The target was a tyrosine-type recombinase/integrase from Alphaproteobacteria, possibly just one domain of it. Its binding site combined nonpolar helical surface with neighbouring loops and scattered charges. The binder was an 80-residue miniprotein.

Target sequence: MREDLFILLDALGDDPRALRDRALLLIGWAGGFRSSELVGLDLNDVEEVREGRVLHLRRSKTDQMGQGRKIGIPLGRTRHCPVAALSAWLGILNKDEGPIFRPVDRHGNVQPDRLRADAVSTILEFPRFGRRLWA

Starting binder: MSEEILWFIKILVYMALRKIYPDEEIHVSSLTPISEKEFSFEAKLSNGKKVKGKTKAEISEKGISIIMDDGKIKASLLKQ

Backbone model:
Amino acid sequence: MREDLFILLDALGDDPRALRDRALLLIGWAGGFRSSELVGLDLNDVEEVREGRVLHLRRSKTDQMGQGRKIGIPLGRTRHCPVAALSAWLGILNKDEGPIFRPVDRHGNVQPDRLRADAVSTILEFPRFGRRLWA
Amino acid sequence: MSEEILWFIKILVYMALRKIYPDEEIHVSSLTPISEKEFSFEAKLSNGKKVKGKTKAEISEKGISIIMDDGKIKASLLKQ
Repeated sequence: MREDLFILLDALGDDPRALRDRALLLIGWAGGFRSSELVGLDLNDVEEVREGRVLHLRRSKTDQMGQGRKIGIPLGRTRHCPVAALSAWLGILNKDEGPIFRPVDRHGNVQPDRLRADAVSTILEFPRFGRRLWA
Repeated sequence: MSEEILWFIKILVYMALRKIYPDEEIHVSSLTPISEKEFSFEAKLSNGKKVKGKTKAEISEKGISIIMDDGKIKASLLKQ
């Protein structure tokens, strides 16, 4: 099951859209995010801490009161570290505010709009993988 | 056909469609077996268009691959 994830990750390539998709996949699995929660993350939701990053989920379909929650994403110990993947994508994005995950055109240019949840649902539909990236 | 194998074929269709529609974000909305090695798919593009097509898959110990568009488009997930 972990090997299947790594096979997918190794097949994504090195272009800006691949960097985005790698970060989506690894953060989604490490944090247990739904597609709608992932695309709803803003740059102001990311907090760097000693052992990784904290993602501040402000609203979700299950949080009807808008109270939010914090999700810790630890540093990984393999070549497919969620924190490293997010950092690589943030370096390409190079923005201080707005959505973390955005569309990418054929030229590798990141668009300003929030990525739609259905754009990522295909890669996130895979049956549950274990959450053992840091164990 | 296991759910994991069907998902891998969906991912391969997604990868192949990214080559055909490089400007679009792509959602593969369905994958339906026609035979042991042939699948029908539907996908939605970010421009609102829907596409339908067929692909042939080969499943082996080495991994999974597909071809579509009369062999012009290929995508593979290979084991190490």

Every structure and outcome here was computed, and none was measured at the bench. Each trial modified the best design so far, called the reference. Residues belong to the binder unless marked as the target's.

Initially, the binder's first helix lay against target L8, T122, I123 and F126. The following loop reached target R17, R20 and R106, and the first strand met target D118, S121 and T122.

Trial 1 combined E4M, L77A and Q80N. Helical E4 lay against target F126, near the like charge of target D4; L77, on the fifth strand, touched target I7; Q80 had no steady partner. The predicted effect was strongly positive, making this the reference. M4 rested on target P127, and A77 on target I7 and L8. Relief of charge repulsion probably contributed.

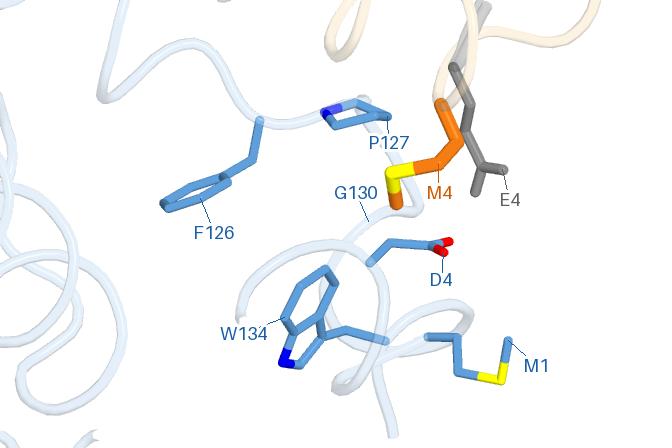
E4M near target D4, F126 and P127, with the old side chain gray, the new one orange and target residues blue. Dashes in these pictures mark polar contacts in a single prediction; the description keeps to bonds found in a majority of the models.

Trial 2 introduced K10L and I11T into the first helix, where K10 formed a salt bridge with target E125 and I11 nestled against target L8, T122 and I123. The pair was predicted to impair binding severely. No reliable pose emerged; losing the bridge or putting a hydroxyl in a nonpolar patch could each be responsible.

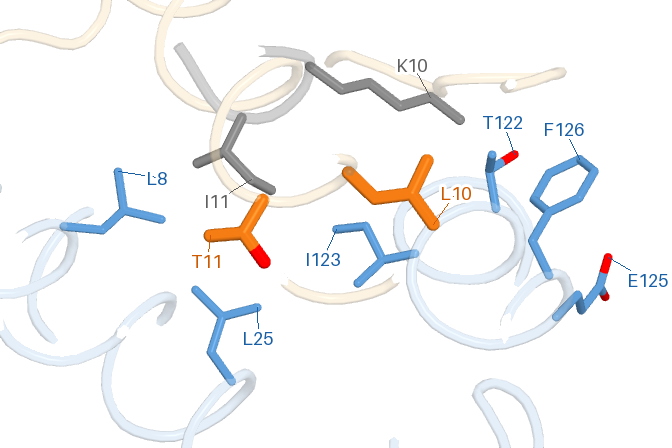
K10L and I11T with target L8, T122, I123 and E125.

Trial 3 paired R18K with K79M. Helical R18 bridged to target D21 but sat near the positive target R17 and R20, while K79, in the tail, touched target I7. The variant badly underperformed in silico. Its placement was too uncertain to reveal why.

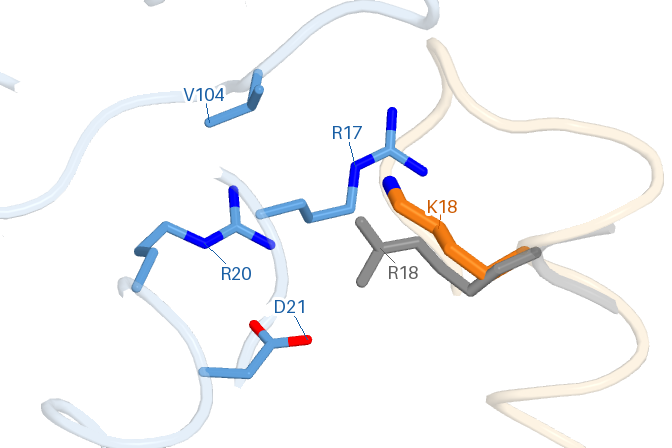
R18K, overlaid on the earlier design's pose, with target R17, R20 and D21.

Trial 4 made E24R in the loop and L78A on the fifth strand, where the old residues grazed target R17 and I7, respectively. This was predicted to destabilize the complex. Both contacts stayed marginal, explaining little, although another arginine may be unwelcome near the target's own.

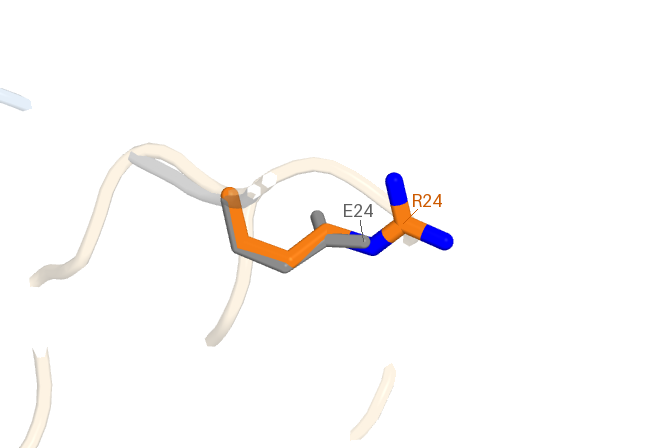
E24R, with no target residue near enough to draw.

Trial 5 brought F8M and R18N to the first helix. F8 leaned on target D4 and L8, and R18 still lay among target R17, R20 and D21. The substitutions were predicted to improve binding and were carried forward. M8 kept the same partners, N18 touched target R17, and the backbones of P22 and E24 gained hydrogen bonds to target R106 and R17. Removing repulsion plausibly outweighed losing the bridge to target D21.

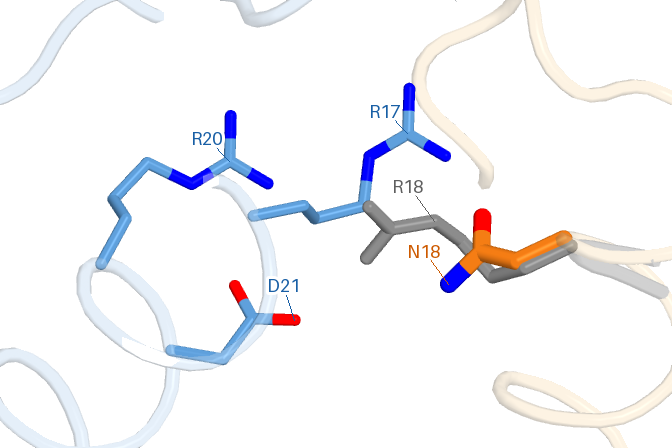
R18N beside target R17, R20 and D21.

Trial 6 tested M4E, K49E and A77I. M4 contacted target M1, D4 and F129, K49 had no lasting contact, and A77 sat on target I7 and L8. The predicted effect was negative. I77 additionally reached target A11, but E4 touched only target F126, suggesting that glutamate served this spot less well than methionine.

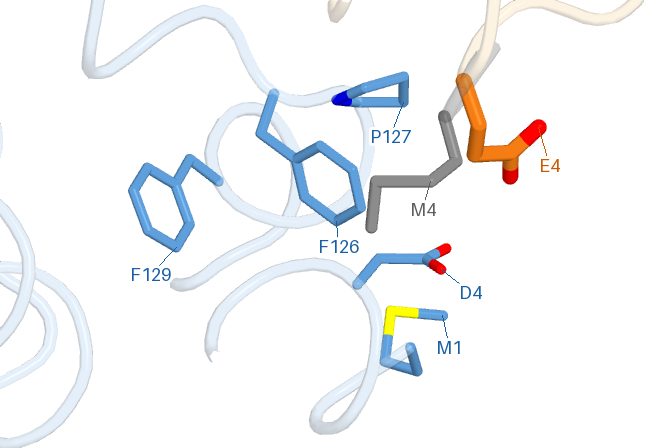
M4E among target M1, D4, F126 and F129.

Trial 7 combined E3P, I11V, T55V and A75Q. E3 touched target P127 and I11 met target L8, T122 and I123; the strand residues T55 and A75 lacked steady partners. This design outperformed in silico and became the reference. P3 stayed on target P127, V11 retained target L8 and I123, Q75 brushed target A11, and L12 now reached target L8. Proline often suits a helix's first turn, and valine may have allowed closer seating, but neither was tested alone.

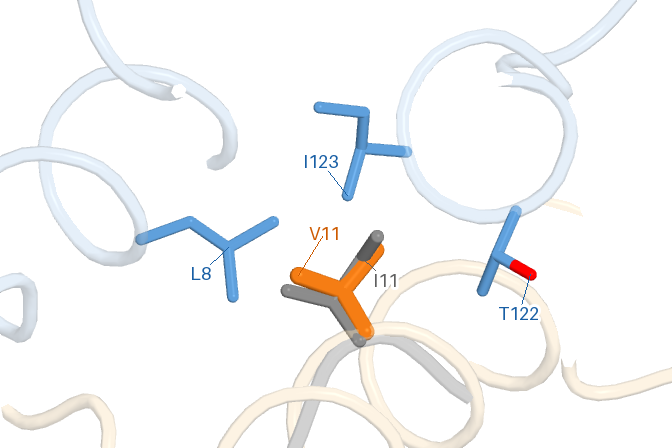
I11V with target L8, T122 and I123.

Trial 8 tried M4E, V11I, H27A and K79L. M4 lay on target M1, D4 and P127, V11 on target L8 and I123, and K79 on target I7; H27, on the first strand, touched target D118 and hydrogen-bonded to target S121. The set was predicted to impair binding. E4 and A27 made only glancing contacts, a likely cost that I11 reaching target T122 did not offset.

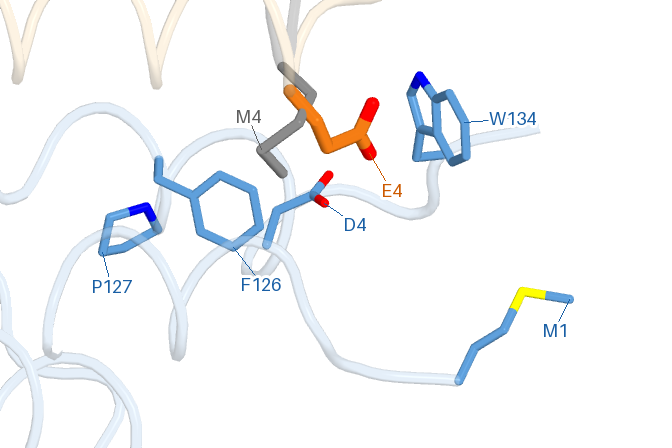
M4E with target M1, D4 and P127.

Trial 9 applied K10W, E24R and L78A. K10 paired with target E125, the E24 backbone bonded to target R17, and L78 skimmed target I7. A large destabilization of the complex was predicted. W10 lay against target T122, without the salt bridge. The other two substitutions had cost less in trial 4, on an earlier reference, which tentatively implicated K10W.

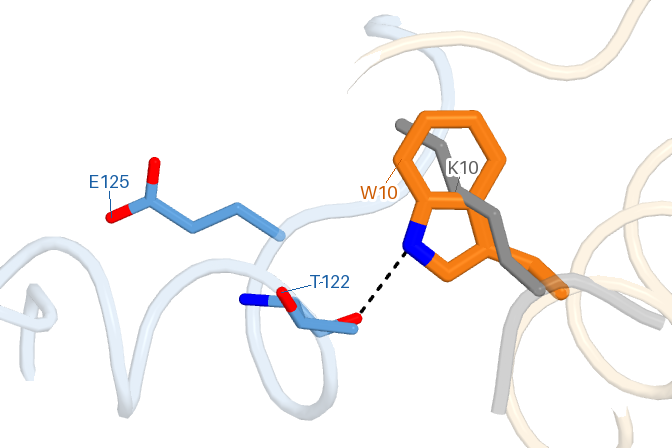
K10W near target T122 and E125.

Trial 10 made M4R, M8Q, E25Y and N80H. Both methionines touched target D4, with M4 also on target M1 and P127 and M8 on target L8. In the loop, E25 bridged to target R17 and R20 and bonded to the target V104 backbone; N80 was free. The predicted effect was strongly negative. R4 and Q8 gained polar links to target D4, while Y25 kept only nonpolar contacts. The new links apparently could not replace the lost packing and bridges.

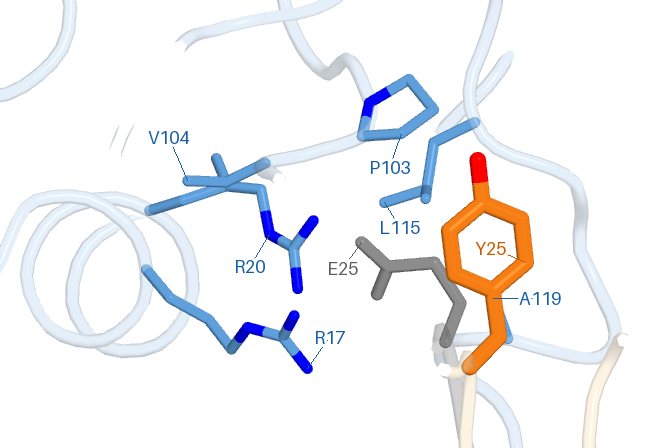
E25Y among target R17, R20, P103, V104 and L115.

Trial 11 joined K10V with A77D, altering the partner of target E125 and the residue on target I7 and L8. In silico, it underperformed by a wide margin. No dependable pose was found. Both the missing bridge and a carboxylate facing nonpolar side chains were plausible causes.

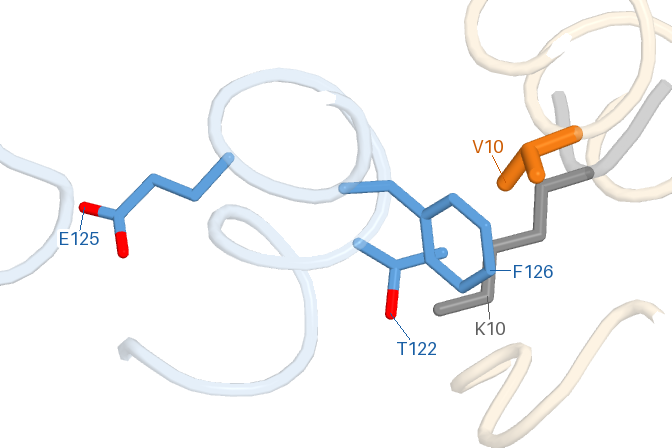
K10V with target T122, E125 and F126.

Trial 12 introduced E25D, V28I and K79R. E25 held target R17 and R20, V28 on the first strand touched target T122 and bonded to it through its backbone, and K79 met target I7. Predicted binding was essentially unchanged, so the reference stayed. The shorter D25 lost its bridges, I28 kept its contacts, and R79 gained a bridge to target D4. These changes may have cancelled.

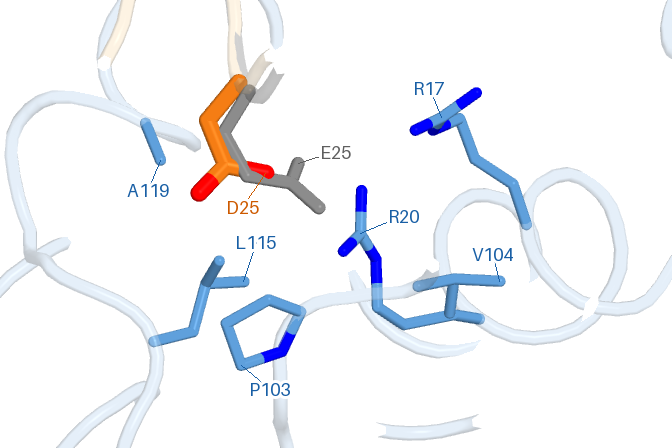
E25D with target R17, R20 and A119.

Trial 13 tested P22A and A77H. Loop residue P22 lay on target R106 and made backbone bonds to it and to target R17; A77 faced target I7 and L8. Binding was predicted to suffer greatly. A22 preserved those contacts, whereas H77 merely grazed target A11. Histidine probably fitted poorly, though the loop may also have missed proline's rigidity.

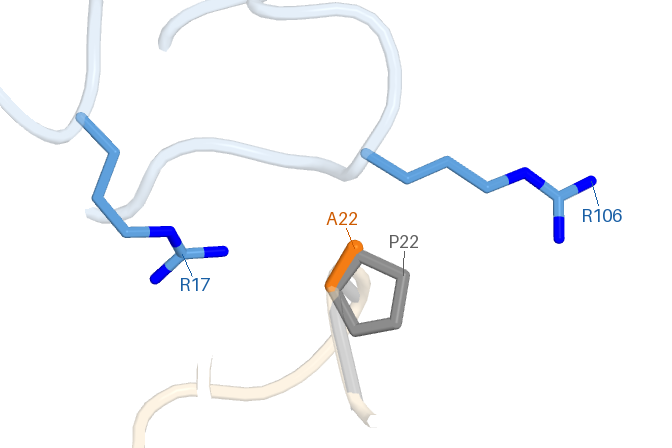
P22A beside target R17 and R106.

Trial 14 combined M4Q, D23T, V28I and L78A. M4 touched target M1, D4 and P127, loop residue D23 formed a salt bridge and hydrogen bond with target R106, V28 bonded to target T122, and L78 brushed target I7. The complex was predicted to be greatly destabilized. Q4 engaged only target D4, while T23 and I28 kept their packing but lost their bonds, so the damage was perhaps cumulative.

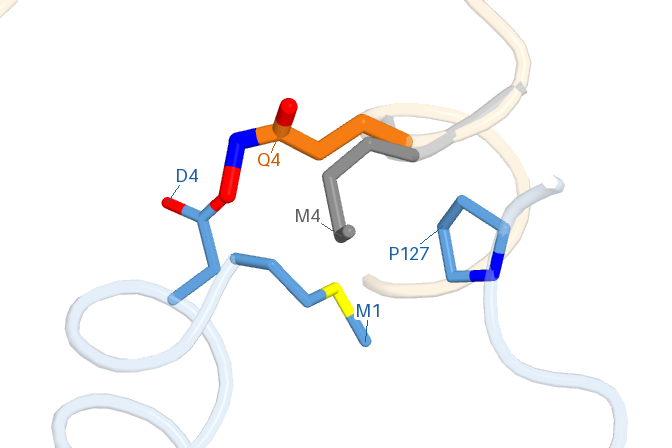
M4Q with target M1, D4 and P127.

Trial 15 made E24V, E25D and L78Q, changing the glutamates that engaged target R17 and R20 and the leucine at the edge of target I7. The variant severely underperformed in silico. It had no trustworthy pose. Since E25D had been tolerated in trial 12, suspicion fell on the other substitutions or their combination with it.

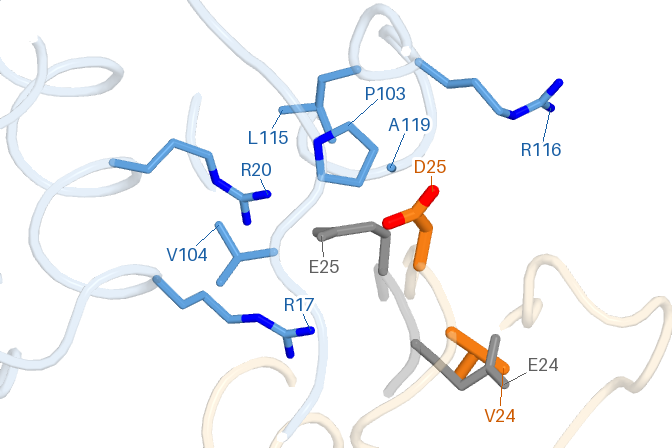
E24V and E25D near target R17, R20 and V104.

Trial 16 tried M4V, M8H, K10F and A77Q. M4, M8 and A77 together covered target M1, D4, I7, L8 and P127, while K10 paired with target E125. The predicted effect was sharply negative. The binder could not be placed reliably, perhaps because packing and charge pairing were disturbed together.

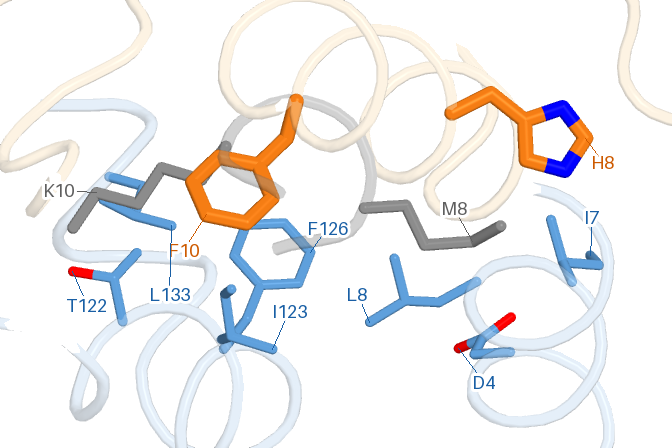
M8H and K10F with target D4, L8, T122 and F126.

The best design was that of trial 7, carrying E3P, E4M, F8M, I11V, R18N, T55V, A75Q, L77A and Q80N. It far outperformed the start in silico, with a confidently modelled interface.

Final binder: MSPMILWMIKVLVYMALNKIYPDEEIHVSSLTPISEKEFSFEAKLSNGKKVKGKVKAEISEKGISIIMDDGKIKQSALKN

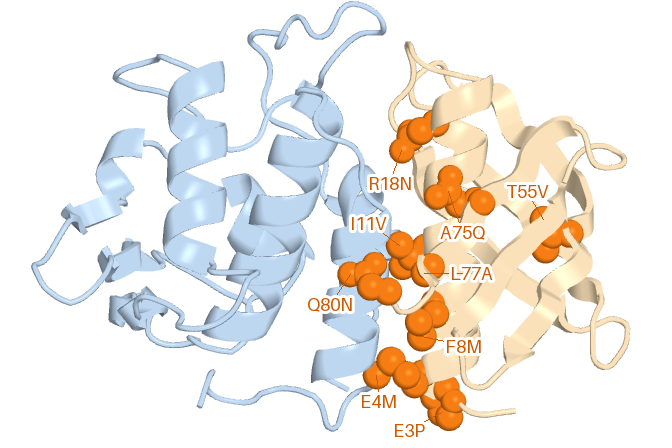
The final complex, with the target pale blue, the binder pale orange and side chains that differ from the start as orange spheres.

The predictions favored a largely nonpolar helix face, with methionines at 4 and 8 and valine at 11 covering target M1, L8, I123 and P127, and a small alanine at 77 against target I7 and L8. W7, on target L8 and F126, and Y14, bonded to target D21, also carried the interface but were never varied.

Around that face, they favored lysine at 10 for target E125, a neutral residue at 18, P22 and D23 against target R106, and acidic residues at 24 and 25 near target R17 and R20. H27 and the V28 backbone supplied hydrogen bonds to target S121 and T122. The choices to avoid were hydrophobic residues at 10, charged or polar residues at 4 and 77, and positive charge near the target's arginines. Because substitutions always came in groups, each preference remains an inference.